# Nanobody design against a Bifidobacterium commune acetyltransferase

The binder covers a surface of helices, strands and loops, mixing acidic and aromatic side chains, on a GNAT family acetyltransferase from Bifidobacterium commune. It is a nanobody (VHH) of 118 residues, numbered sequentially rather than by an antibody scheme. All structures and binding effects here are computed predictions, not laboratory measurements.

Target sequence: MIVLFNDLELQWALKNATDLDRRLFGDQAWGYEVMSHEVMDTSRTYIADITESEKAMNVDNERDDNQPNVQSLEMYDSQRLIMRGYAGIWIGDGKAEIMTVGVDNNYRRQGIAGRMLDWLINYARINDVGRISLEVLADNQTAQQLYHSRGFEDIGLLSNYYASQGKDCIKMVLDLKEHIMGFSAKGIRMEQQ

Starting nanobody, the first lead: QVQLVESGGGLVQAGGSLRLSCAASGSTSYILRMGWYRQAPGKERELVAAIRRLLGRTYYADSVKGRFTISRDNAKNTVYLQMNSLKPEDTAVYYCAAQPQLSRFKYWGQGTQVTVSS

Predicted structure:
């Protein structure tokens, strides 16, 4: 299920997102300090896809009303939760930037990235955003196809001068205002760029 | 786009000192954080030191604490790594990196070789 990072225990959310980001992004991983800045900045909104661990799903329904049930404390314990993915968005001045979308390799092809992306697009609409932009690695065709399927269009190449692997990024845009000229009117298909 | 240029690498005896510089140019107005990574042959690239551009908060890897000092000159968009009490295990290519505020991806310099002879 999709939840806000603000509804999670903060240190658990930061640790799990940082560890997952490291596994997914390698040399482009943010690390804990940058992840913390992103999550705690009021111009950003971070979400996670969460499921329960089978080890932590043992719920004792026999509660003593005179004593706190340890199972109630464990239901607030972040060790019962698995983060399958995370994503974040910045909003300012009628614009938005999708900062990251990450899904654990063990949970891919279950629609998690698409659902998180759809959540972020709807969040931008509710906040009167006219345009969403993002950056994606030029060699990440799976992510590019996902973004194109949601109506994002390529608008430029960002060269990573002296990158250790020579990786470039593609800048992509989704116009939320139907009257913005130059993107949908060209009839550009994902396979043509 | 941000371009990073490292300088100050070279050959030094164990116990010696070097000072690395990294000058940033291009779209530098919103760099959040700059830092130094190193990669020895056959090893993964590791974070050595980092500094927040505006707040000045620093980070150091445990292996370099007390020996290395990162500093900044925001007017020049430059960071420095003062490396003291150098050991042979500090031998690596040192890379400058810059993390922008509104970008997922960080920028890398070309690297500068540091060789510490025993």
């Amino acid at each position: 299920m999709i939840v806000l990072f603000n509804d999670l225990e903060l240190q658990w959310a930061l640790k799990n997102a940082t560890d997952l980001d490291r596994r997914l992004f390698g040399d482009q991983a943010w690390g804990y300090e940058v992840m913390s800045h992103e999550v705690m900045d009021t111009s950003r909104t971070y979400i996670a896809d969460i499921t329960e661990s089978e080890k932590a799903m043992n719920v004792d329904n026999e509660r003593d009303d005179n004593q706190p049930n340890v199972q109630s404390l464990e239901m607030y314990d972040s060790q019962r939760l698995i983060m399958r993915g995370y994503a974040g968005i910045w909003i300012g001045d009628g614009k938005a930037e999708i900062m990251t979308v990450g899904v654990d390799n063990n949970y891919r092809r279950q629609g998690i990235a698409g659902r998180m992306l759809d959540w972020l697009i709807n969040y931008a609409r509710i906040n009167d955003v006219g345009r969403i932009s993002l950056e994606v690695l030029a060699d990440n065709q799976t992510a590019q196809q996902l973004y194109h399927s949601r109506g994002f269009e390529d608008i430029g190449l960002l060269s990573n001068y002296y990158a250790s692997q020579g990786k470039d990024c593609i800048k992509m845009v989704l116009d939320l205002k139907e009257h913005i000229m130059g993107f949908s009117a060209k009839g550009i298909r994902m396979e043509q760029q | 786009q941000v371009q990073l240029v490292e300088s100050g690498g070279g050959l030094v005896q164990a116990g010696g000192s070097l000072r690395l510089s990294c000058a940033a140019s291009g779209s530098t107005s919103y760099i959040l954080r700059m830092g130094w990574y190193r990669q020895a042959p056959g090893k993964e690239r590791e974070l050595v030191a980092a500094i927040r551009r505006l707040l000045g908060r620093t980070y150091y890897a445990d292996s370099v604490k007390g020996r290395f000092t990162i500093s900044r000159d925001n007017a020049k968009n430059t960071v420095y790594l003062q490396m003291n009490s150098l050991k042979p295990e500090d031998t690596a290519v040192y890379y400058c990196a810059a993390q922008p505020q509104l970008s997922r991806f960080k920028y890398w310099g070309q690297g500068t070789q540091v060789t510490v002879s025993s």

## 1. Round with L32Q and R104T

The binder's Leu32, in CDR1, rests on target His37. Its Arg104, in CDR3, forms a salt bridge with target Asp21, lies against Phe25 and Trp30, and hydrogen-bonds to Gln28, Trp30 and Thr100.

The pair is predicted to be severely damaging. No reliable complex emerges. Threonine lacks arginine's reach and charge, a plausible cause, though Gln32 may contribute.

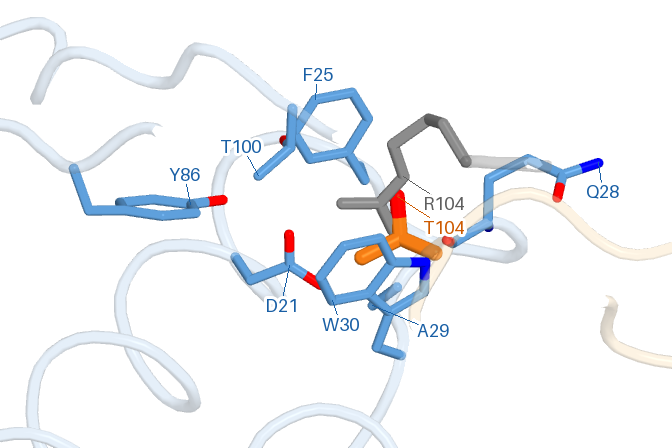
R104T on the earlier pose near target Asp21, Phe25 and Trp30, with the old side chain gray, the new one orange and target residues blue. Here and below, any dashes link polar atoms that lie close in one sampled model; the text counts only contacts that most of the models share.

## 2. Round with F105M and Y107F

In the binder's CDR3, Phe105 sits among target Phe25, Gln28, Glu135, Val136, Leu137 and Cys169, while Tyr107 grazes Ser159 and Asn160.

Binding is predicted to weaken drastically. The nanobody's placement becomes uncertain, perhaps because flexible methionine fills the pocket less well than a flat ring, but neither substitution is isolated.

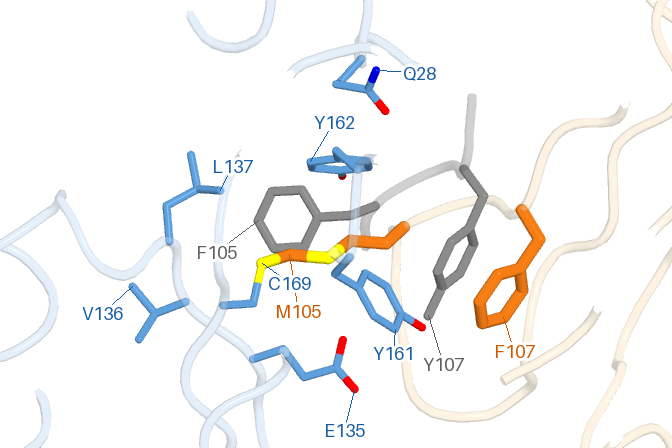
F105M and Y107F with target Gln28, Leu137, Tyr161 and Cys169.

## 3. Round with Q99R and L102G

These CDR3 substitutions replace Gln99, which contacts target Val34, and Leu102, which leans on target Trp90.

The variant is far inferior by the score and has no dependable pose. Placing a charge beside valine and stripping a side chain from tryptophan could both spoil nonpolar packing.

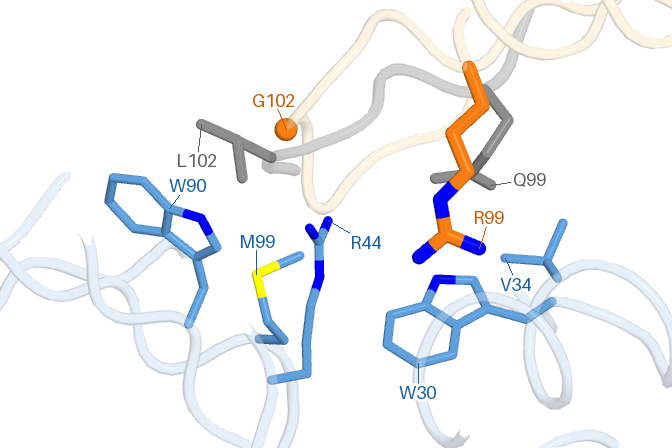
L102G and Q99R on the earlier pose, near target Val34 and Trp90.

## 4. Round with R33W and Y59P

The binder's Arg33, in CDR1, pairs with target Glu33 and touches Val34. Tyr59, in CDR2, has no stable contact.

Together the substitutions are expected to enhance affinity, and the variant becomes the current lead. Binder Trp33 lies against target Glu33 and Val34, Pro59 reaches Glu33, and binder Arg57 picks up a salt bridge to that glutamate. Broader coverage of this helix may explain the gain, which belongs to the pair.

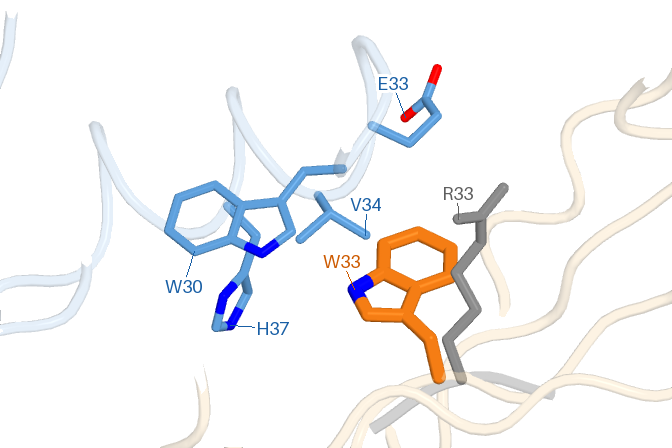
R33W beside target Trp30, Glu33, Val34 and His37.

## 5. Round with S103M and R104I

In the current lead, CDR3's Ser103 hydrogen-bonds to target Glu135 and Tyr161, and Arg104 keeps its network around target Asp21 and Trp30.

A steep drop in affinity is expected. No convincing pose remains, probably because neither nonpolar side chain can reproduce those polar bonds.

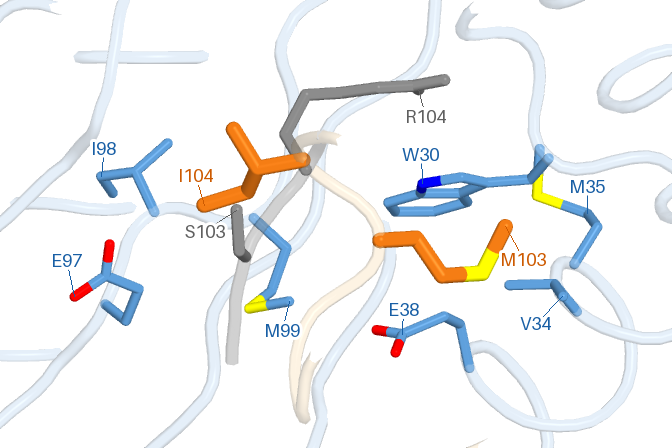
R104I and S103M on the earlier pose, with target Trp30, Val34, Glu97 and Met99.

## 6. Round with Q99L

This changes only the binder's Gln99, the CDR3 residue against target Val34.

Leucine is predicted to be advantageous and joins the current lead. It only brushes target Trp30 and Val34, but binder Trp33 gains contact with His37 and the Arg104 backbone bonds to Glu135. Binder Leu32 and Gln101 lose their contacts with target His37 and Arg44, respectively. Leucine may suit the nonpolar surroundings and let the loop settle differently.

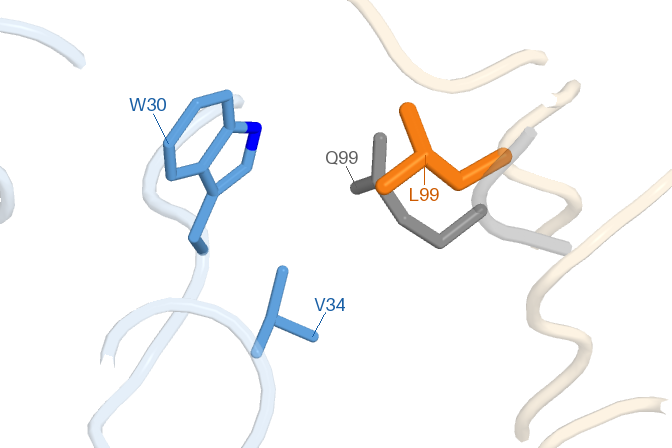
Q99L next to target Trp30 and Val34.

## 7. Round with L102R and S103Y

The binder's Leu102 lies on target Trp90 and Glu97, and neighbouring Ser103 hydrogen-bonds to target Glu135.

By the score, this variant is greatly inferior. The pose shifts: both new side chains press on Glu135, Arg102 forming a salt bridge, and binder Arg104 loses its backbone bond there. The new charge pair apparently cannot repay the disturbed fit.

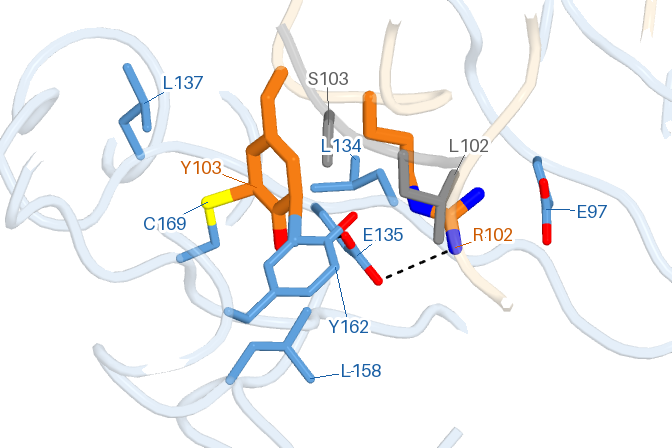
L102R and S103Y near target Glu97, Glu135 and Leu137, with the old binder laid onto the new pose.

## 8. Round with G56R and Y107F

The binder's Gly56, in CDR2, makes no lasting contact, while Tyr107 now rests against target Tyr161.

The combination is predicted to weaken binding. Arg56 finds no steady partner, and Phe107 contacts target Asn160 instead. Losing either tyrosine's hydroxyl or glycine's backbone freedom could be responsible.

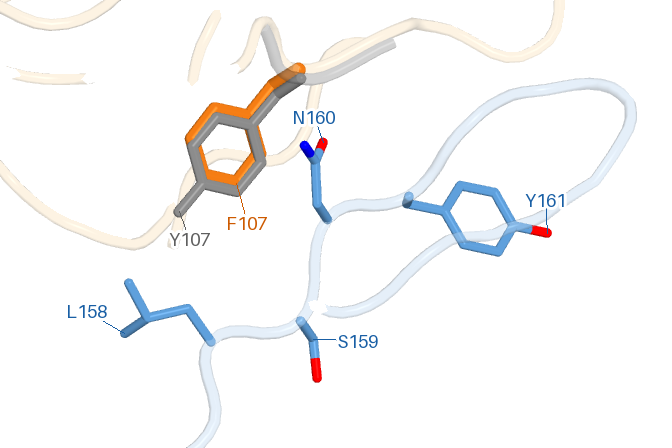
Y107F beside target Ser159, Asn160 and Tyr161.

## 9. Round with R52L and Y107H

Here CDR2's Arg52, touching target His37, changes along with Tyr107, which touches target Tyr161.

The result is superior by the score and becomes the current lead. Leu52 lies against target Glu33, and His107 keeps a polar ring on Tyr161. Binder Leu32 and Leu99 settle on target His37 and Val34, while Trp33 gives up Glu33 and His37. Repacking along the helix may help, though the two substitutions cannot be separated.

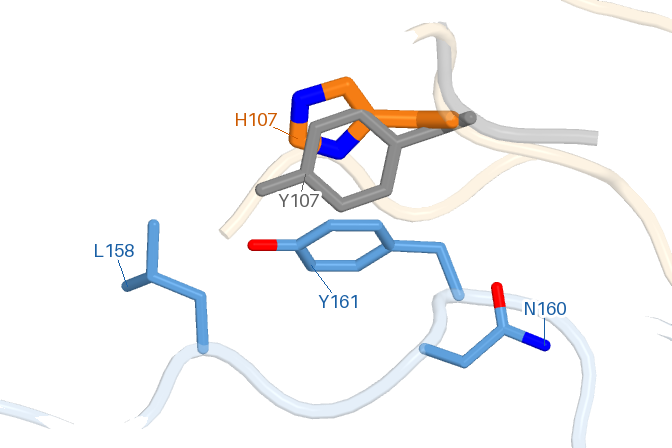
Y107H with target Leu158, Asn160 and Tyr161.

## 10. Round with F105I and K106L

The binder's Phe105 fills the pocket between target Phe25 and Leu137. Lys106, also in CDR3, hydrogen-bonds to the target backbone at Asp27 and Ala29 and contacts Gln28.

These substitutions are expected to reduce affinity. Ile105 retains only Leu137 and Cys169, and Leu106 only Gln28. The binder's framework also loses the Arg45 salt bridge to Asp27 and the Trp108 contact with Tyr162. An underfilled pocket and the missing lysine amine probably both matter.

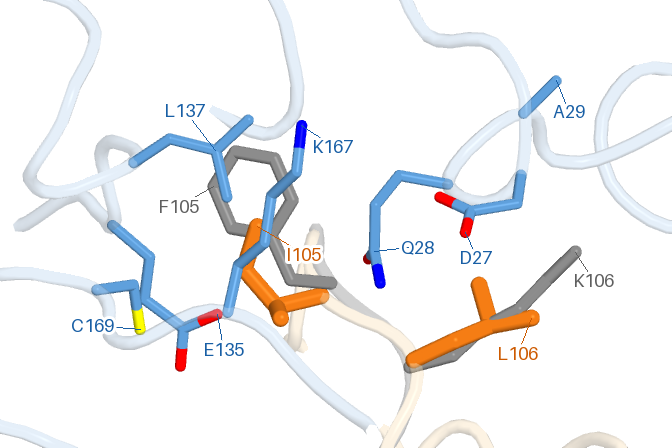
F105I and K106L among target Asp27, Gln28, Ala29, Leu137 and Cys169.

## 11. Round with R57E and L102F

The binder's Arg57, in CDR2, now only skims target Glu33, while Leu102 sits on target Trp90.

The pair is predicted to be tolerated, with no clear gain, so the current lead stays. Phe102 preserves the Trp90 contact, and Glu57 brings a like charge near Glu33. Both may be harmless, or their effects may cancel.

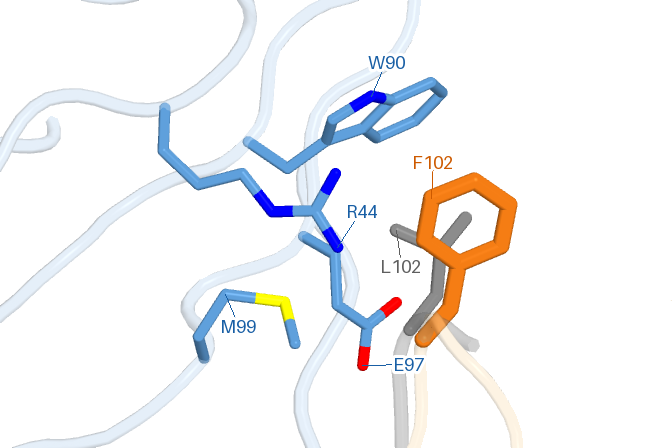
L102F with target Arg44, Trp90, Glu97 and Met99.

## 12. Round with F105Y

This adds a hydroxyl to the binder's Phe105, the ring enclosed by target Phe25, Gln28, Leu137 and their neighbours.

Predicted affinity is essentially unchanged, and the substitution is not kept. Tyrosine touches the same target residues, suggesting that the ring supplies the fit and the hydroxyl adds little.

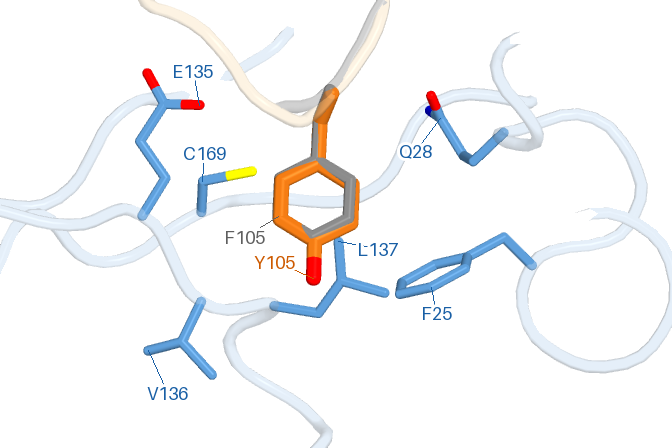
F105Y amid target Phe25, Gln28, Glu135, Leu137 and Cys169.

## 13. Round with L99G and F105Y

The same pocket substitution comes with removal of the binder's Leu99 side chain, which contacts target Val34.

Binding is predicted to weaken sharply, and no trustworthy pose is found. Since F105Y alone is neutral, suspicion falls on glycine, which may leave a gap and loosen CDR3.

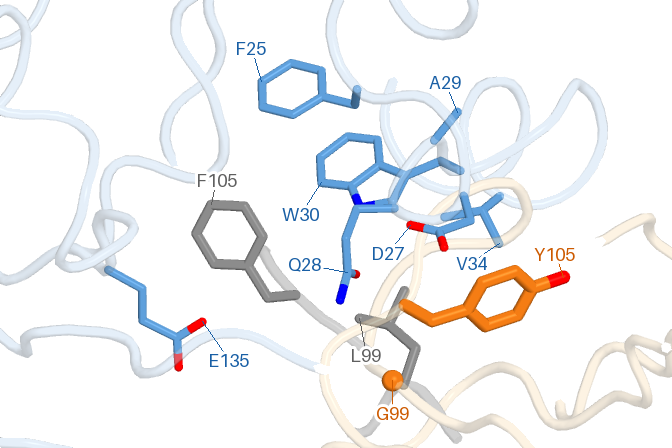
F105Y and L99G on the earlier pose, with target Phe25, Gln28, Trp30 and Val34.

## 14. Round with F105S

A small polar residue replaces the binder's Phe105 in the pocket lined by target Phe25, Val136 and Leu137.

This single change is predicted to be highly damaging. The complex can no longer be placed with confidence, probably because serine leaves the largely nonpolar pocket empty.

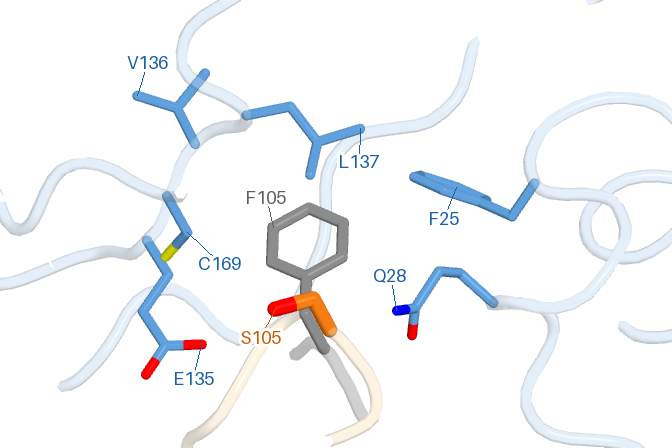
F105S on the earlier pose, near target Phe25, Val136, Leu137 and Cys169.

## 15. Round with L102G

The binder's Leu102, resting on target Trp90, is the only residue changed.

The variant is inferior by the score. Gly102 leaves Trp90 and only grazes target Arg44, Glu97 and Met99, so lost packing is the likely cost. A pose survives, suggesting that Q99R contributed in round 3, although the lead has since changed.

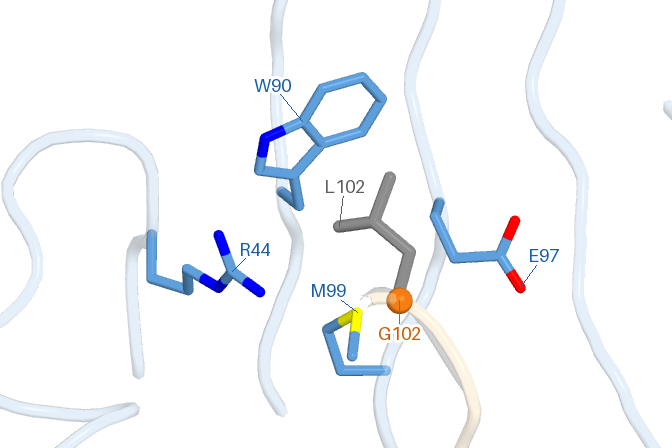
L102G near target Arg44, Trp90, Glu97 and Met99.

## 16. Round with L32D

An acid replaces the binder's Leu32, which lies against target His37.

Affinity is expected to fall. Asp32 holds no steady contact, and binder Leu99 comes away from target Val34. A short, charged side chain seems unable to maintain the packing along this helix.

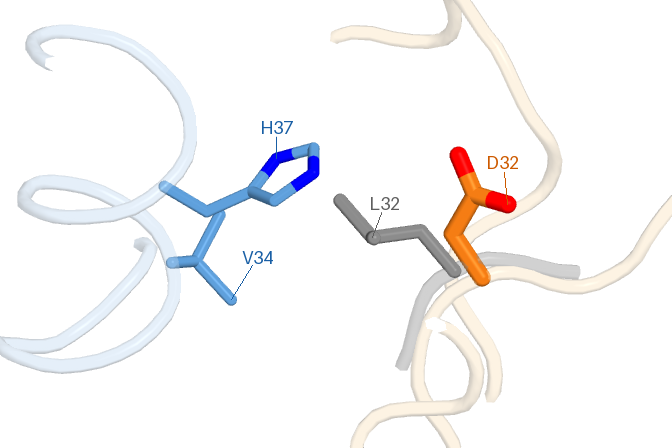
L32D beside target Val34 and His37.

## 17. Round with L99F and L102Q

Both CDR3 leucines change: Leu99 on target Val34, and Leu102 on target Trp90.

The pair is predicted to be very damaging. Yet Phe99 contacts Trp30 and Val34, and Gln102 still meets Trp90, so local contacts do not explain the loss. Binder Arg45 and Trp108 release target Asp27, and Arg104 loses its bond to Glu135, hinting at strain spreading from the loop.

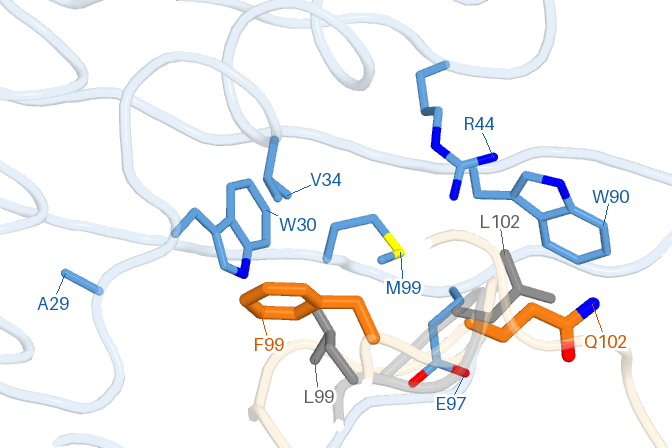
L102Q and L99F with target Trp30, Val34 and Trp90.

## The best design

The round 9 lead is best overall, carrying R33W, R52L, Y59P, Q99L and Y107H. It is far superior to the start by the score, and its interface is predicted with confidence.

Final nanobody: QVQLVESGGGLVQAGGSLRLSCAASGSTSYILWMGWYRQAPGKERELVAAILRLLGRTPYADSVKGRFTISRDNAKNTVYLQMNSLKPEDTAVYYCAALPQLSRFKHWGQGTQVTVSS

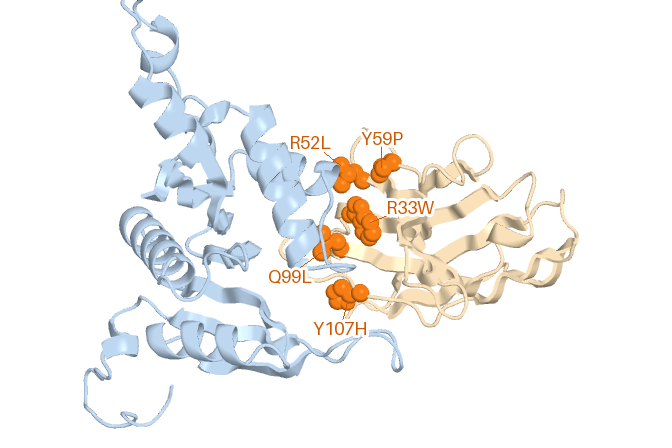
The final complex, with the target pale blue, the binder pale orange and side chains that differ from the start as orange spheres.

## What this target wants

The predictions favor a CDR3 anchored by an aromatic ring at binder position 105, phenylalanine or tyrosine, in the pocket between target Phe25 and Leu137. Around it they favor keeping Ser103 for target Glu135, Arg104 for Asp21 and Lys106 for the backbone at Asp27 and Ala29, although these are only tested in pairs. Binder His107 rests on target Tyr161, supported by framework Arg45 and Trp108 at Asp27.

Elsewhere the predictions favor nonpolar packing: binder Leu99 on target Val34, Leu32 on His37, and leucine or possibly phenylalanine at 102 on Trp90. Binder Trp33, Leu52 and Pro59, each introduced in a pair, cover the helix at target Glu33 and Val34, where a salt bridge appears dispensable.

The predictions argue against non-aromatic residues at binder position 105, glycine at 99 or 102, an acid at 32 and, less certainly, bulk at 103 or the loss of Arg104.